Student: The target is ribonuclease P protein component 4: MGFTRSKRILRDLVIQRIHILRDLSHEAIRRGDVELALVASSMIFRLSMRNSVRLPKEIKRGFCKKCRAPLIPGLTAMVRLRRKGSRKLRIVTCLLCWNIHRLELKQG

The starting nanobody is: EVQLVESGGGLVQPGRSLTLSCAASGFHVHTGLGGWYRQAPGKQRELVAAIWELDLYYADSVKGRFTISRDNAKNSIYLQMNSLRPEDTALYYCAANERFSELRYWGQGTQVTVSS

The predicted pose of the binder on its target:
Amino acid sequence: MGFTRSKRILRDLVIQRIHILRDLSHEAIRRGDVELALVASSMIFRLSMRNSVRLPKEIKRGFCKKCRAPLIPGLTAMVRLRRKGSRKLRIVTCLLCWNIHRLELKQG
Amino acid sequence: EVQLVESGGGLVQPGRSLTLSCAASGFHVHTGLGGWYRQAPGKQRELVAAIWELDLYYADSVKGRFTISRDNAKNSIYLQMNSLRPEDTALYYCAANERFSELRYWGQGTQVTVSS
């Protein structure tokens, strides 16, 4: 048992706040407010570190590892699928800093 | 009705201080991401400072001189501006979102003019 009941409640509240900040960062990009989007992204990572709460994979993969911009296909990210042997890869390129992210997809 | 109303702007000499206030009605301003923007004539609007719970952000041009804060009882966000410079001259806007909402509300702005 890694967490008490009160620690689990705090973790859930932190995760809820992270989702709100993610949605705000996406809306900021859609409205052209790149500065606010990056601020919201930075707050997500600080909130995770400060509270020792691991980011859900879906959230973590939604931001550039280098510049922390939200990765939105068609706006801030270019997405390609590539086959390498029997593996399928999702390749996401951040259009703000050109960092490349590779995610192996399961077969199926 | 949701409203953000800025106040506290004015004409001041370089090196002086001003405090801007942003009073919110229709929602609790402390529950979301609050911020101050500014726009000088002919320039792009820029984010000056932001506050979310205990996390703070400041633009490099104002770090060490400006302080963002809020008062939950008065449902207000403040910007304390010290050591003002002529380049701080701008229309200052308050903006905030409500908790659980990505919708962002804006004030109409308050003018700050820093001149000899």
């Amino acid at each position: 048992m890694g967490f008490t009941r009160s620690k689990r409640i705090l973790r859930d509240l932190v995760i809820q706040r992270i989702h709100i900040l993610r949605d705000l960062s996406h809306e900021a990009i859609r409205r052209g407010d790149v500065e606010l989007a990056l601020v919201a992204s930075s707050m997500i990572f600080r909130l995770s570190m400060r509270n020792s709460v691991r980011l859900p994979k879906e959230i973590k993969r939604g931001f550039c590892k280098k510049c922390r911009a939200p990765l939105i296909p068609g706006l801030t990210a270019m997405v390609r699928l590539r086959r390498k042997g029997s593996r399928k890869l999702r390749i996401v390129t951040c259009l703000l800093c050109w960092n490349i992210h590779r995610l192996e997809l399961k077969q199926g | 009705e949701v409203q953000l109303v800025e106040s506290g702007g004015g004409l001041v000499q370089p090196g002086r201080s001003l405090t801007l206030s942003c009073a919110a009605s229709g929602f609790h301003v402390h529950t979301g991401l609050g911020g101050w923007y500014r726009q000088a004539p002919g320039k792009q609007r820029e984010l000056v400072a932001a506050i979310w719970e205990l996390d703070l952000y400041y633009a490099d041009s104002v770090k060490g001189r400006f302080t963002i804060s809020r008062d939950n009882a008065k449902n207000s966000i403040y910007l304390q501006m010290n050591s003002l410079r002529p380049e701080d001259t701008a229309l200052y806007y308050c903006a905030a979102n409500e908790r659980f909402s990505e919708l962002r509300y804006w004030g109409q702005g308050t003018q700050v003019t820093v001149s000899s």

How does it sit?

Tutor: All structures and binding effects here are computed, not measured. Numbering runs sequentially along each chain. The binder lies against a largely helical surface, with Leu33 in CDR1 and Trp52 in CDR2 covering the target's Leu21, Leu24, Leu36 and Met43. Acidic CDR2 residues pair with target arginines, CDR3 rests near target Ile20 and Glu27, and framework Tyr37 and Leu47 hydrogen-bond to target Asp33 and Glu35.

Student: Evaluate the effect on affinity of mutating the binder's Glu53 to Trp, Phe100 to Ile and Arg104 to Ile.

Tutor: Predicted affinity falls sharply, with no reliable pose. Glu53 in CDR2 gives up a salt bridge to target Arg17, while the CDR3 mutations alter side chains touching target Ile20 and Leu36. Their effects cannot be separated.

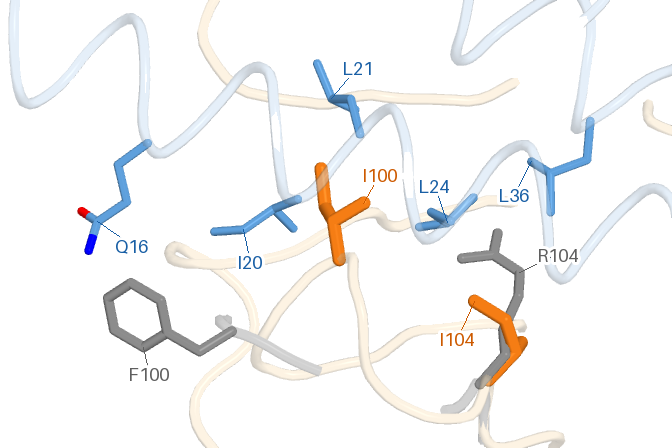
Phe100 to Ile and Arg104 to Ile on the earlier pose near target Ile20 and Leu36, with old side chains gray, new ones orange and target residues blue. Dashes in these pictures mark polar contacts in a single prediction; the discussion ignores those that don't recur across predictions.

Student: Rate Leu103 to Gln as positive, negative or null for affinity.

Tutor: Positive, by prediction, so it becomes the baseline for further steps. Either side chain at this CDR3 position only grazes target Arg31, leaving the gain unexplained.

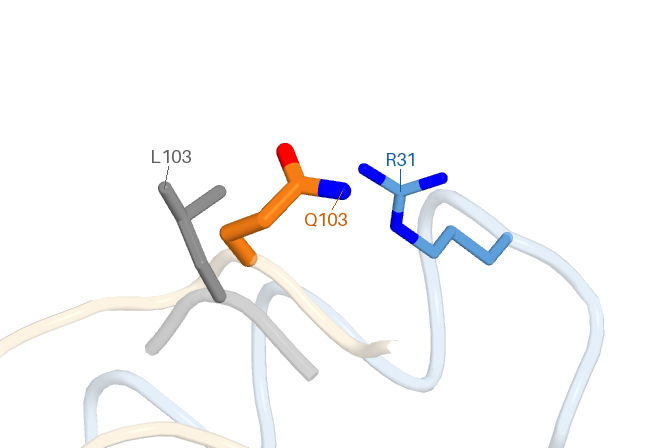
Leu103 to Gln beside target Arg31.

Student: Is the effect of Trp52 to Thr positive, negative or null?

Tutor: Strongly negative in the model, with no convincing pose. In the baseline, tryptophan spans the target's Arg17, Leu21, Met43 and Leu47. Small, polar threonine probably cannot cover that mostly greasy patch.

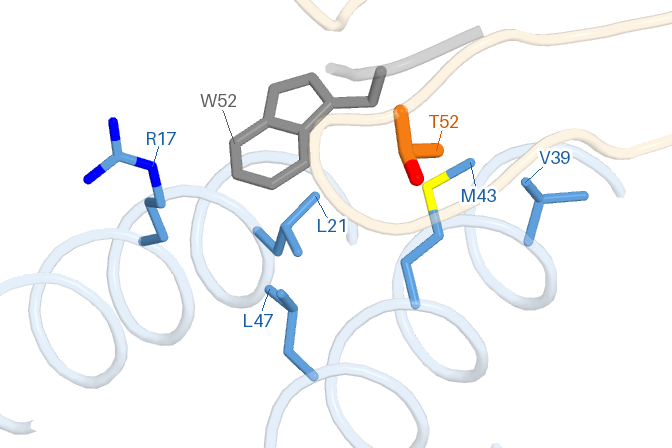
Trp52 to Thr on the earlier pose, near target Leu21 and Met43.

Student: Does Trp52 to Val reduce the binder's hold?

Tutor: Yes, the predicted hold is greatly reduced. Valine is hydrophobic yet also yields no dependable pose, suggesting that the patch needs tryptophan's broad ring.

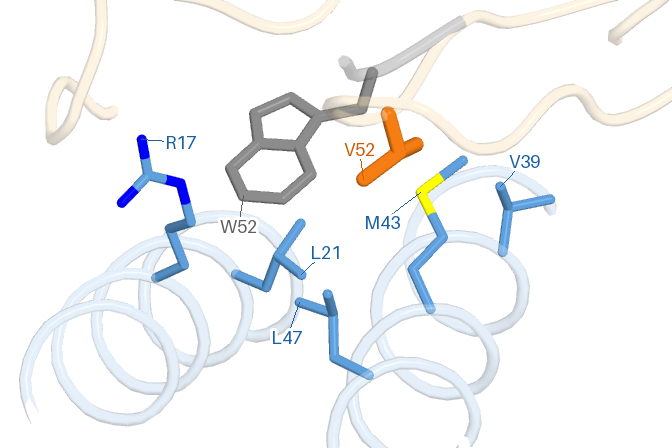
Trp52 to Val on the earlier pose, near target Leu21 and Met43.

Student: Do Glu53 to Asp, Asp55 to Gly and Ser101 to Arg give the target a stronger partner than the baseline?

Tutor: No, a far weaker one is predicted, its placement uncertain. Glycine cannot make Asp55's salt bridges from CDR2 to target Arg46 and Arg50. The shorter Asp53 may miss target Arg17, and Arg101 adds bulk near target Leu24.

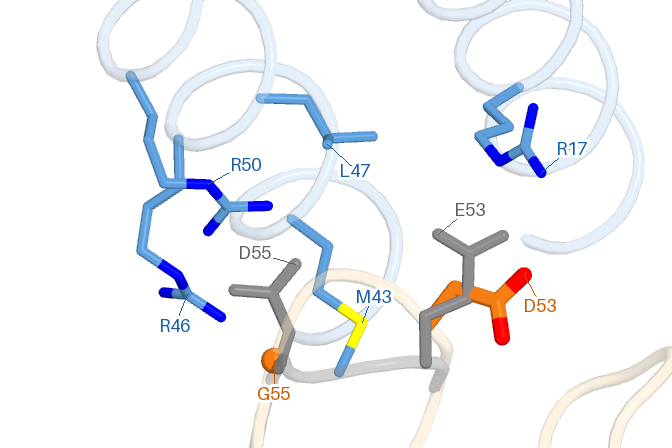
Asp55 to Gly and Glu53 to Asp on the earlier pose, near target Arg17, Arg46 and Arg50.

Student: Evaluate Asp55 to Gln, Glu102 to Lys and Arg104 to Asp.

Tutor: Computed affinity drops steeply, and no clear pose emerges. Glu102 in CDR3 lies near the target's acidic Asp23 and Glu27, but also pairs with target Arg30, which lysine could repel. Neutralizing Asp55 or putting an acid beside target Leu36 may also hurt.

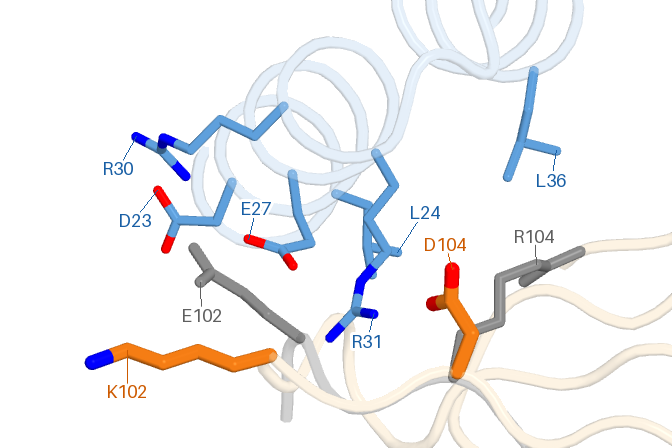
Glu102 to Lys and Arg104 to Asp on the earlier pose, near target Glu27, Arg30 and Leu36.

Student: How would you rate Leu56 to Gln, Asn97 to Gly and Arg104 to Asn?

Tutor: Very negative, most likely, with no trustworthy pose predicted. Leu56 in CDR2 hardly reaches target Arg46, whereas Asn97 and Arg104 rest on target Leu24 and Leu36. Shrinking those two may cost CDR3 its packing.

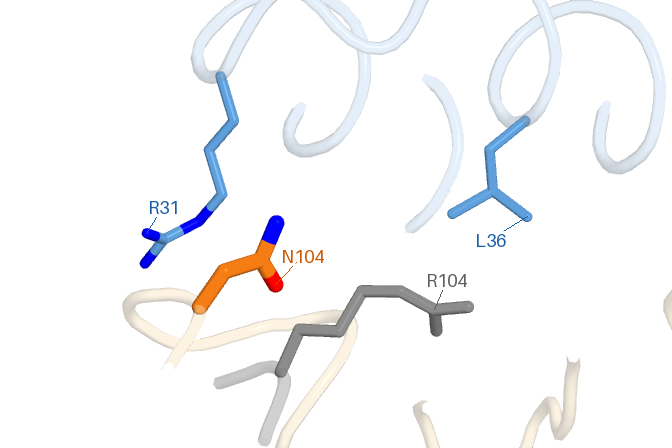
Arg104 to Asn on the earlier pose, near target Arg31 and Leu36.

Student: Are Leu33 to Ile, Asp55 to Asn and Ser101 to Ala together positive, negative or null?

Tutor: Heavily negative in the prediction, which leaves the pose unresolved. Isoleucine branches closer to the backbone and may fit poorly against target Leu24, Leu36 and Met43. Asparagine keeps Asp55's size but loses its charge, while Ser101 has little contact to lose.

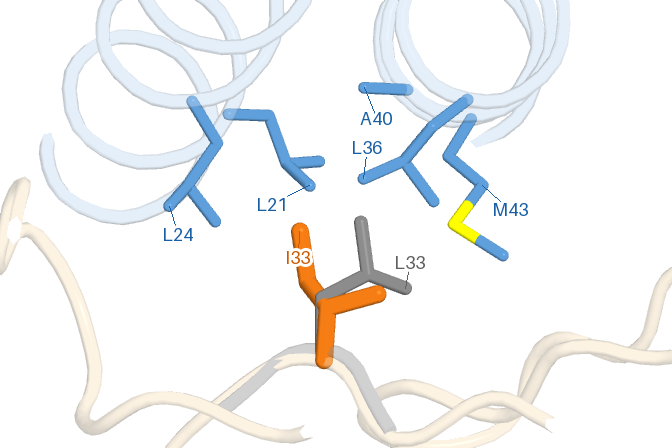
Leu33 to Ile on the earlier pose, near target Leu24, Leu36 and Met43.

Student: Does Asp55 to Arg alone loosen the hold?

Tutor: Yes, the modelled hold is far weaker, without a credible pose. A positive charge replaces the partner of target Arg46 and Arg50, probably turning attraction into repulsion.

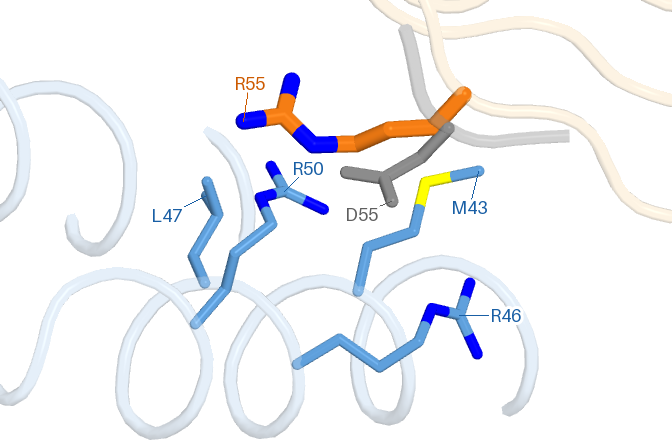
Asp55 to Arg on the earlier pose, near target Arg46 and Arg50.

Student: Does Ser101 to Pro make a stronger partner?

Tutor: Yes, a stronger one is predicted, and it becomes the baseline. Serine only brushes target Leu24. Proline nestles against target Asp23, Leu24 and Glu27, with a backbone hydrogen bond to target Arg31, although binder Glu102 stops packing against that glutamate. The ring may also steady CDR3.

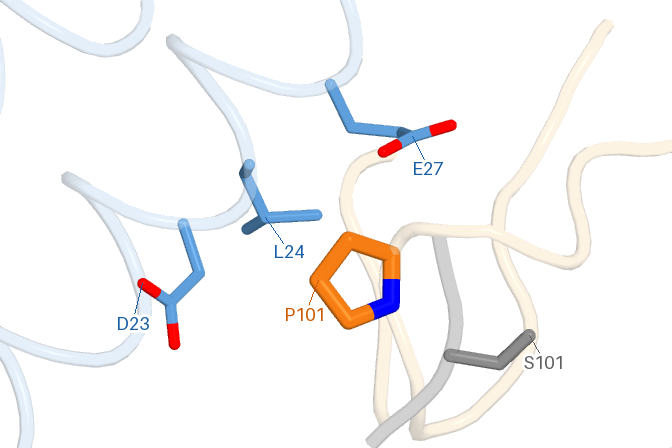
Ser101 to Pro near target Asp23, Leu24 and Glu27, with the old binder laid onto the new pose.

Student: Evaluate Asn97 to Asp.

Tutor: Expected affinity decreases greatly, and the binder cannot be placed reliably. Asparagine lies against target Leu24, where a charge may be costly to bury in this baseline.

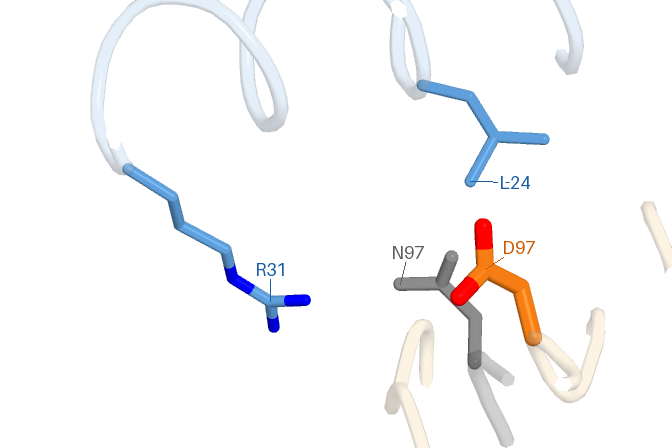
Asn97 to Asp near target Leu24 and Arg31.

Student: Rate Leu33 to Glu, Pro101 to Thr and Glu102 to Gln.

Tutor: Strongly negative, most likely, as the model settles on no pose. Glu33 brings charge to the hydrophobic patch around target Leu36, and threonine removes proline's ring. Either could hurt. Glu102's bond to target Arg31 involves backbone, so may depend less on its side chain.

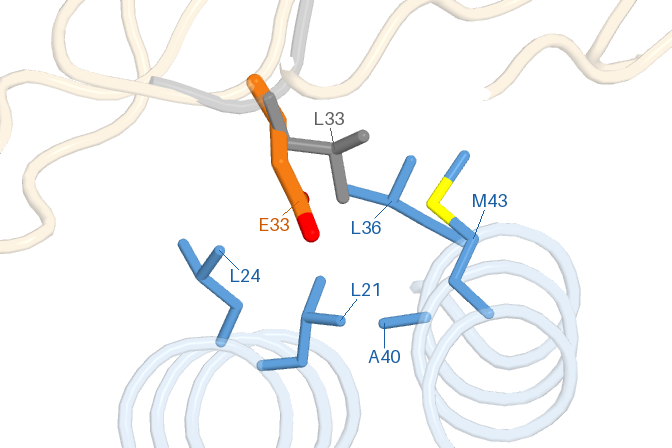
Leu33 to Glu on the earlier pose, near target Leu24, Leu36 and Met43.

Student: Is combining Gly32 to His, Tyr58 to Leu and Asn97 to Asp positive, negative or null?

Tutor: Positive, as computed, and all three join the baseline. Positions 32 in CDR1 and 58 in CDR2 make no lasting target contact before or after. Asp97 only skims target Leu24, Arg31 and Leu36. Elsewhere, binder Arg99 gains packing against target Ile20 and Asp23 and a salt bridge to the latter, while Leu33 leaves target Met43 and Pro101 leaves target Asp23 and Leu24. This rearrangement may explain why Asp97 is tolerated here, but no single mutation earns the credit.

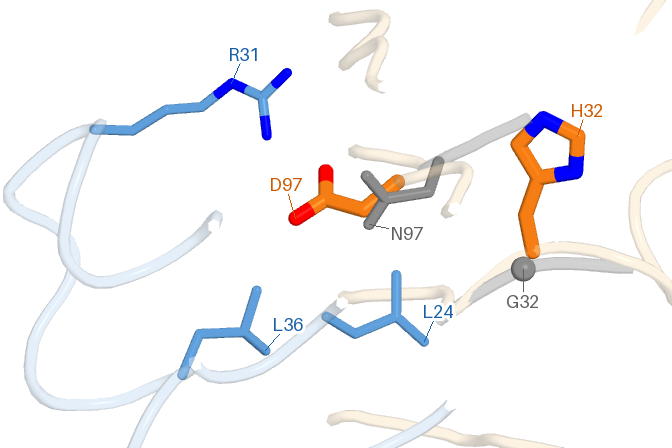
Asn97 to Asp and Gly32 to His, with target Leu24, Arg31 and Leu36.

Student: Does Tyr57 to Phe reduce the hold?

Tutor: No, the predicted hold is about the same, and the baseline keeps tyrosine. Either ring in CDR2 rests on target Val39, so the hydroxyl seems dispensable.

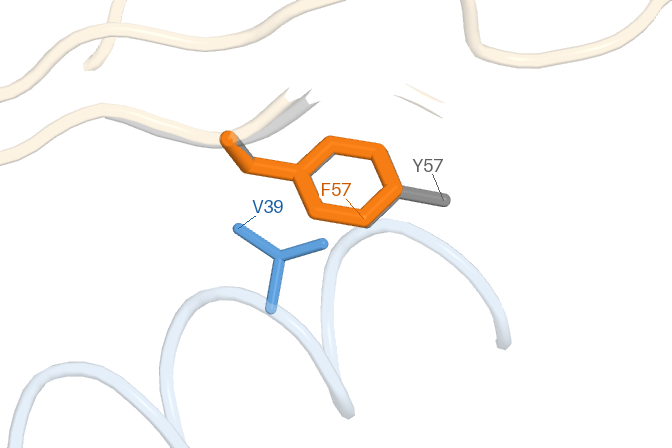
Tyr57 to Phe beside target Val39.

Student: Do Leu33 to Ile, Tyr57 to Arg and Arg99 to Tyr make a stronger partner?

Tutor: No, a much weaker one is expected, with no secure pose. Tyrosine cannot keep Arg99's salt bridge to target Asp23, Arg57 brings charge to target Val39, and Ile33 may disturb packing against target Leu24 and Leu36.

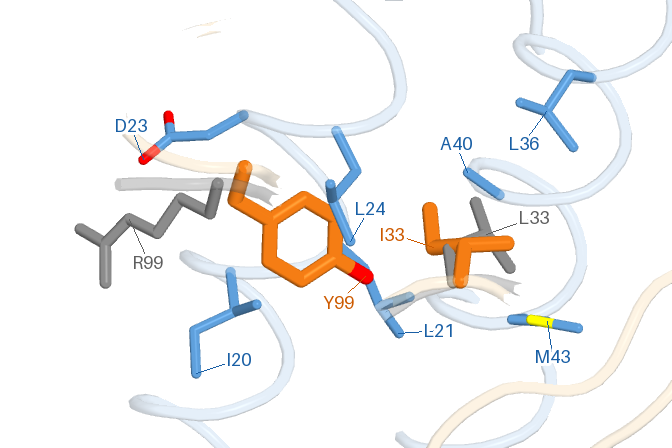
Arg99 to Tyr and Leu33 to Ile on the earlier pose, near target Asp23, Leu24 and Leu36.

Student: Evaluate Glu102 to Gln alone.

Tutor: There is no discernible effect on predicted affinity, so the baseline stands. Glutamine removes the like-charge pairing with target Glu27, which apparently costs little, and retains both the packing there and the backbone hydrogen bond to target Arg31.

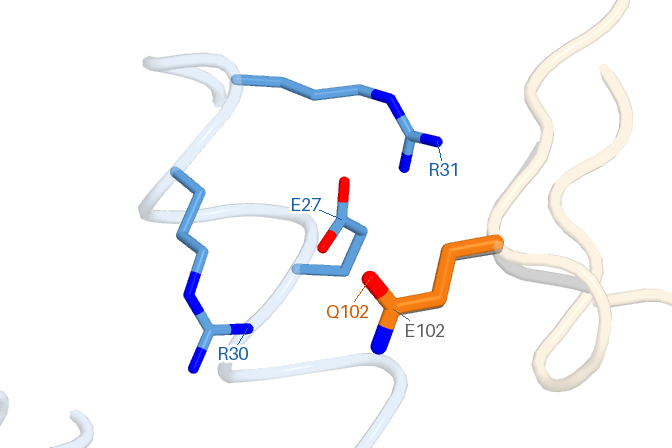
Glu102 to Gln near target Glu27, Arg30 and Arg31.

Student: Which design is best overall?

Tutor: The one carrying Gly32 to His, Tyr58 to Leu, Asn97 to Asp, Ser101 to Pro and Leu103 to Gln, predicted to bind far better than the start and with a confidently modelled interface: EVQLVESGGGLVQPGRSLTLSCAASGFHVHTHLGGWYRQAPGKQRELVAAIWELDLYLADSVKGRFTISRDNAKNSIYLQMNSLRPEDTALYYCAADERFPEQRYWGQGTQVTVSS

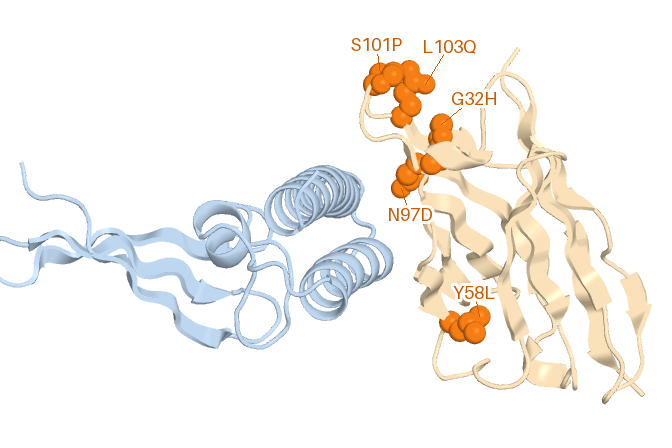
The final complex, with the target pale blue, the binder pale orange and side chains that differ from the start as orange spheres.

Student: What does this target want from a binder?

Tutor: The predictions favor a hydrophobic center: Trp52 over target Leu21 and Met43, Leu33 against target Leu24 and Leu36, and an aromatic ring at 57 on target Val39. Around it they favor complementary charges, with Glu53 meeting target Arg17, Asp55 meeting target Arg46 and Arg50, and Arg99 and Arg104 meeting target Asp23 and Asp33. Framework Tyr37 and Leu47 add hydrogen bonds, and CDR3 fares better with Pro101 and Gln103.

They most clearly disfavor shrinking Trp52, reversing Asp55's charge, or introducing Asp97 without its accompanying mutations. Replacing Leu33 also looks risky, though that evidence comes only from combined mutations.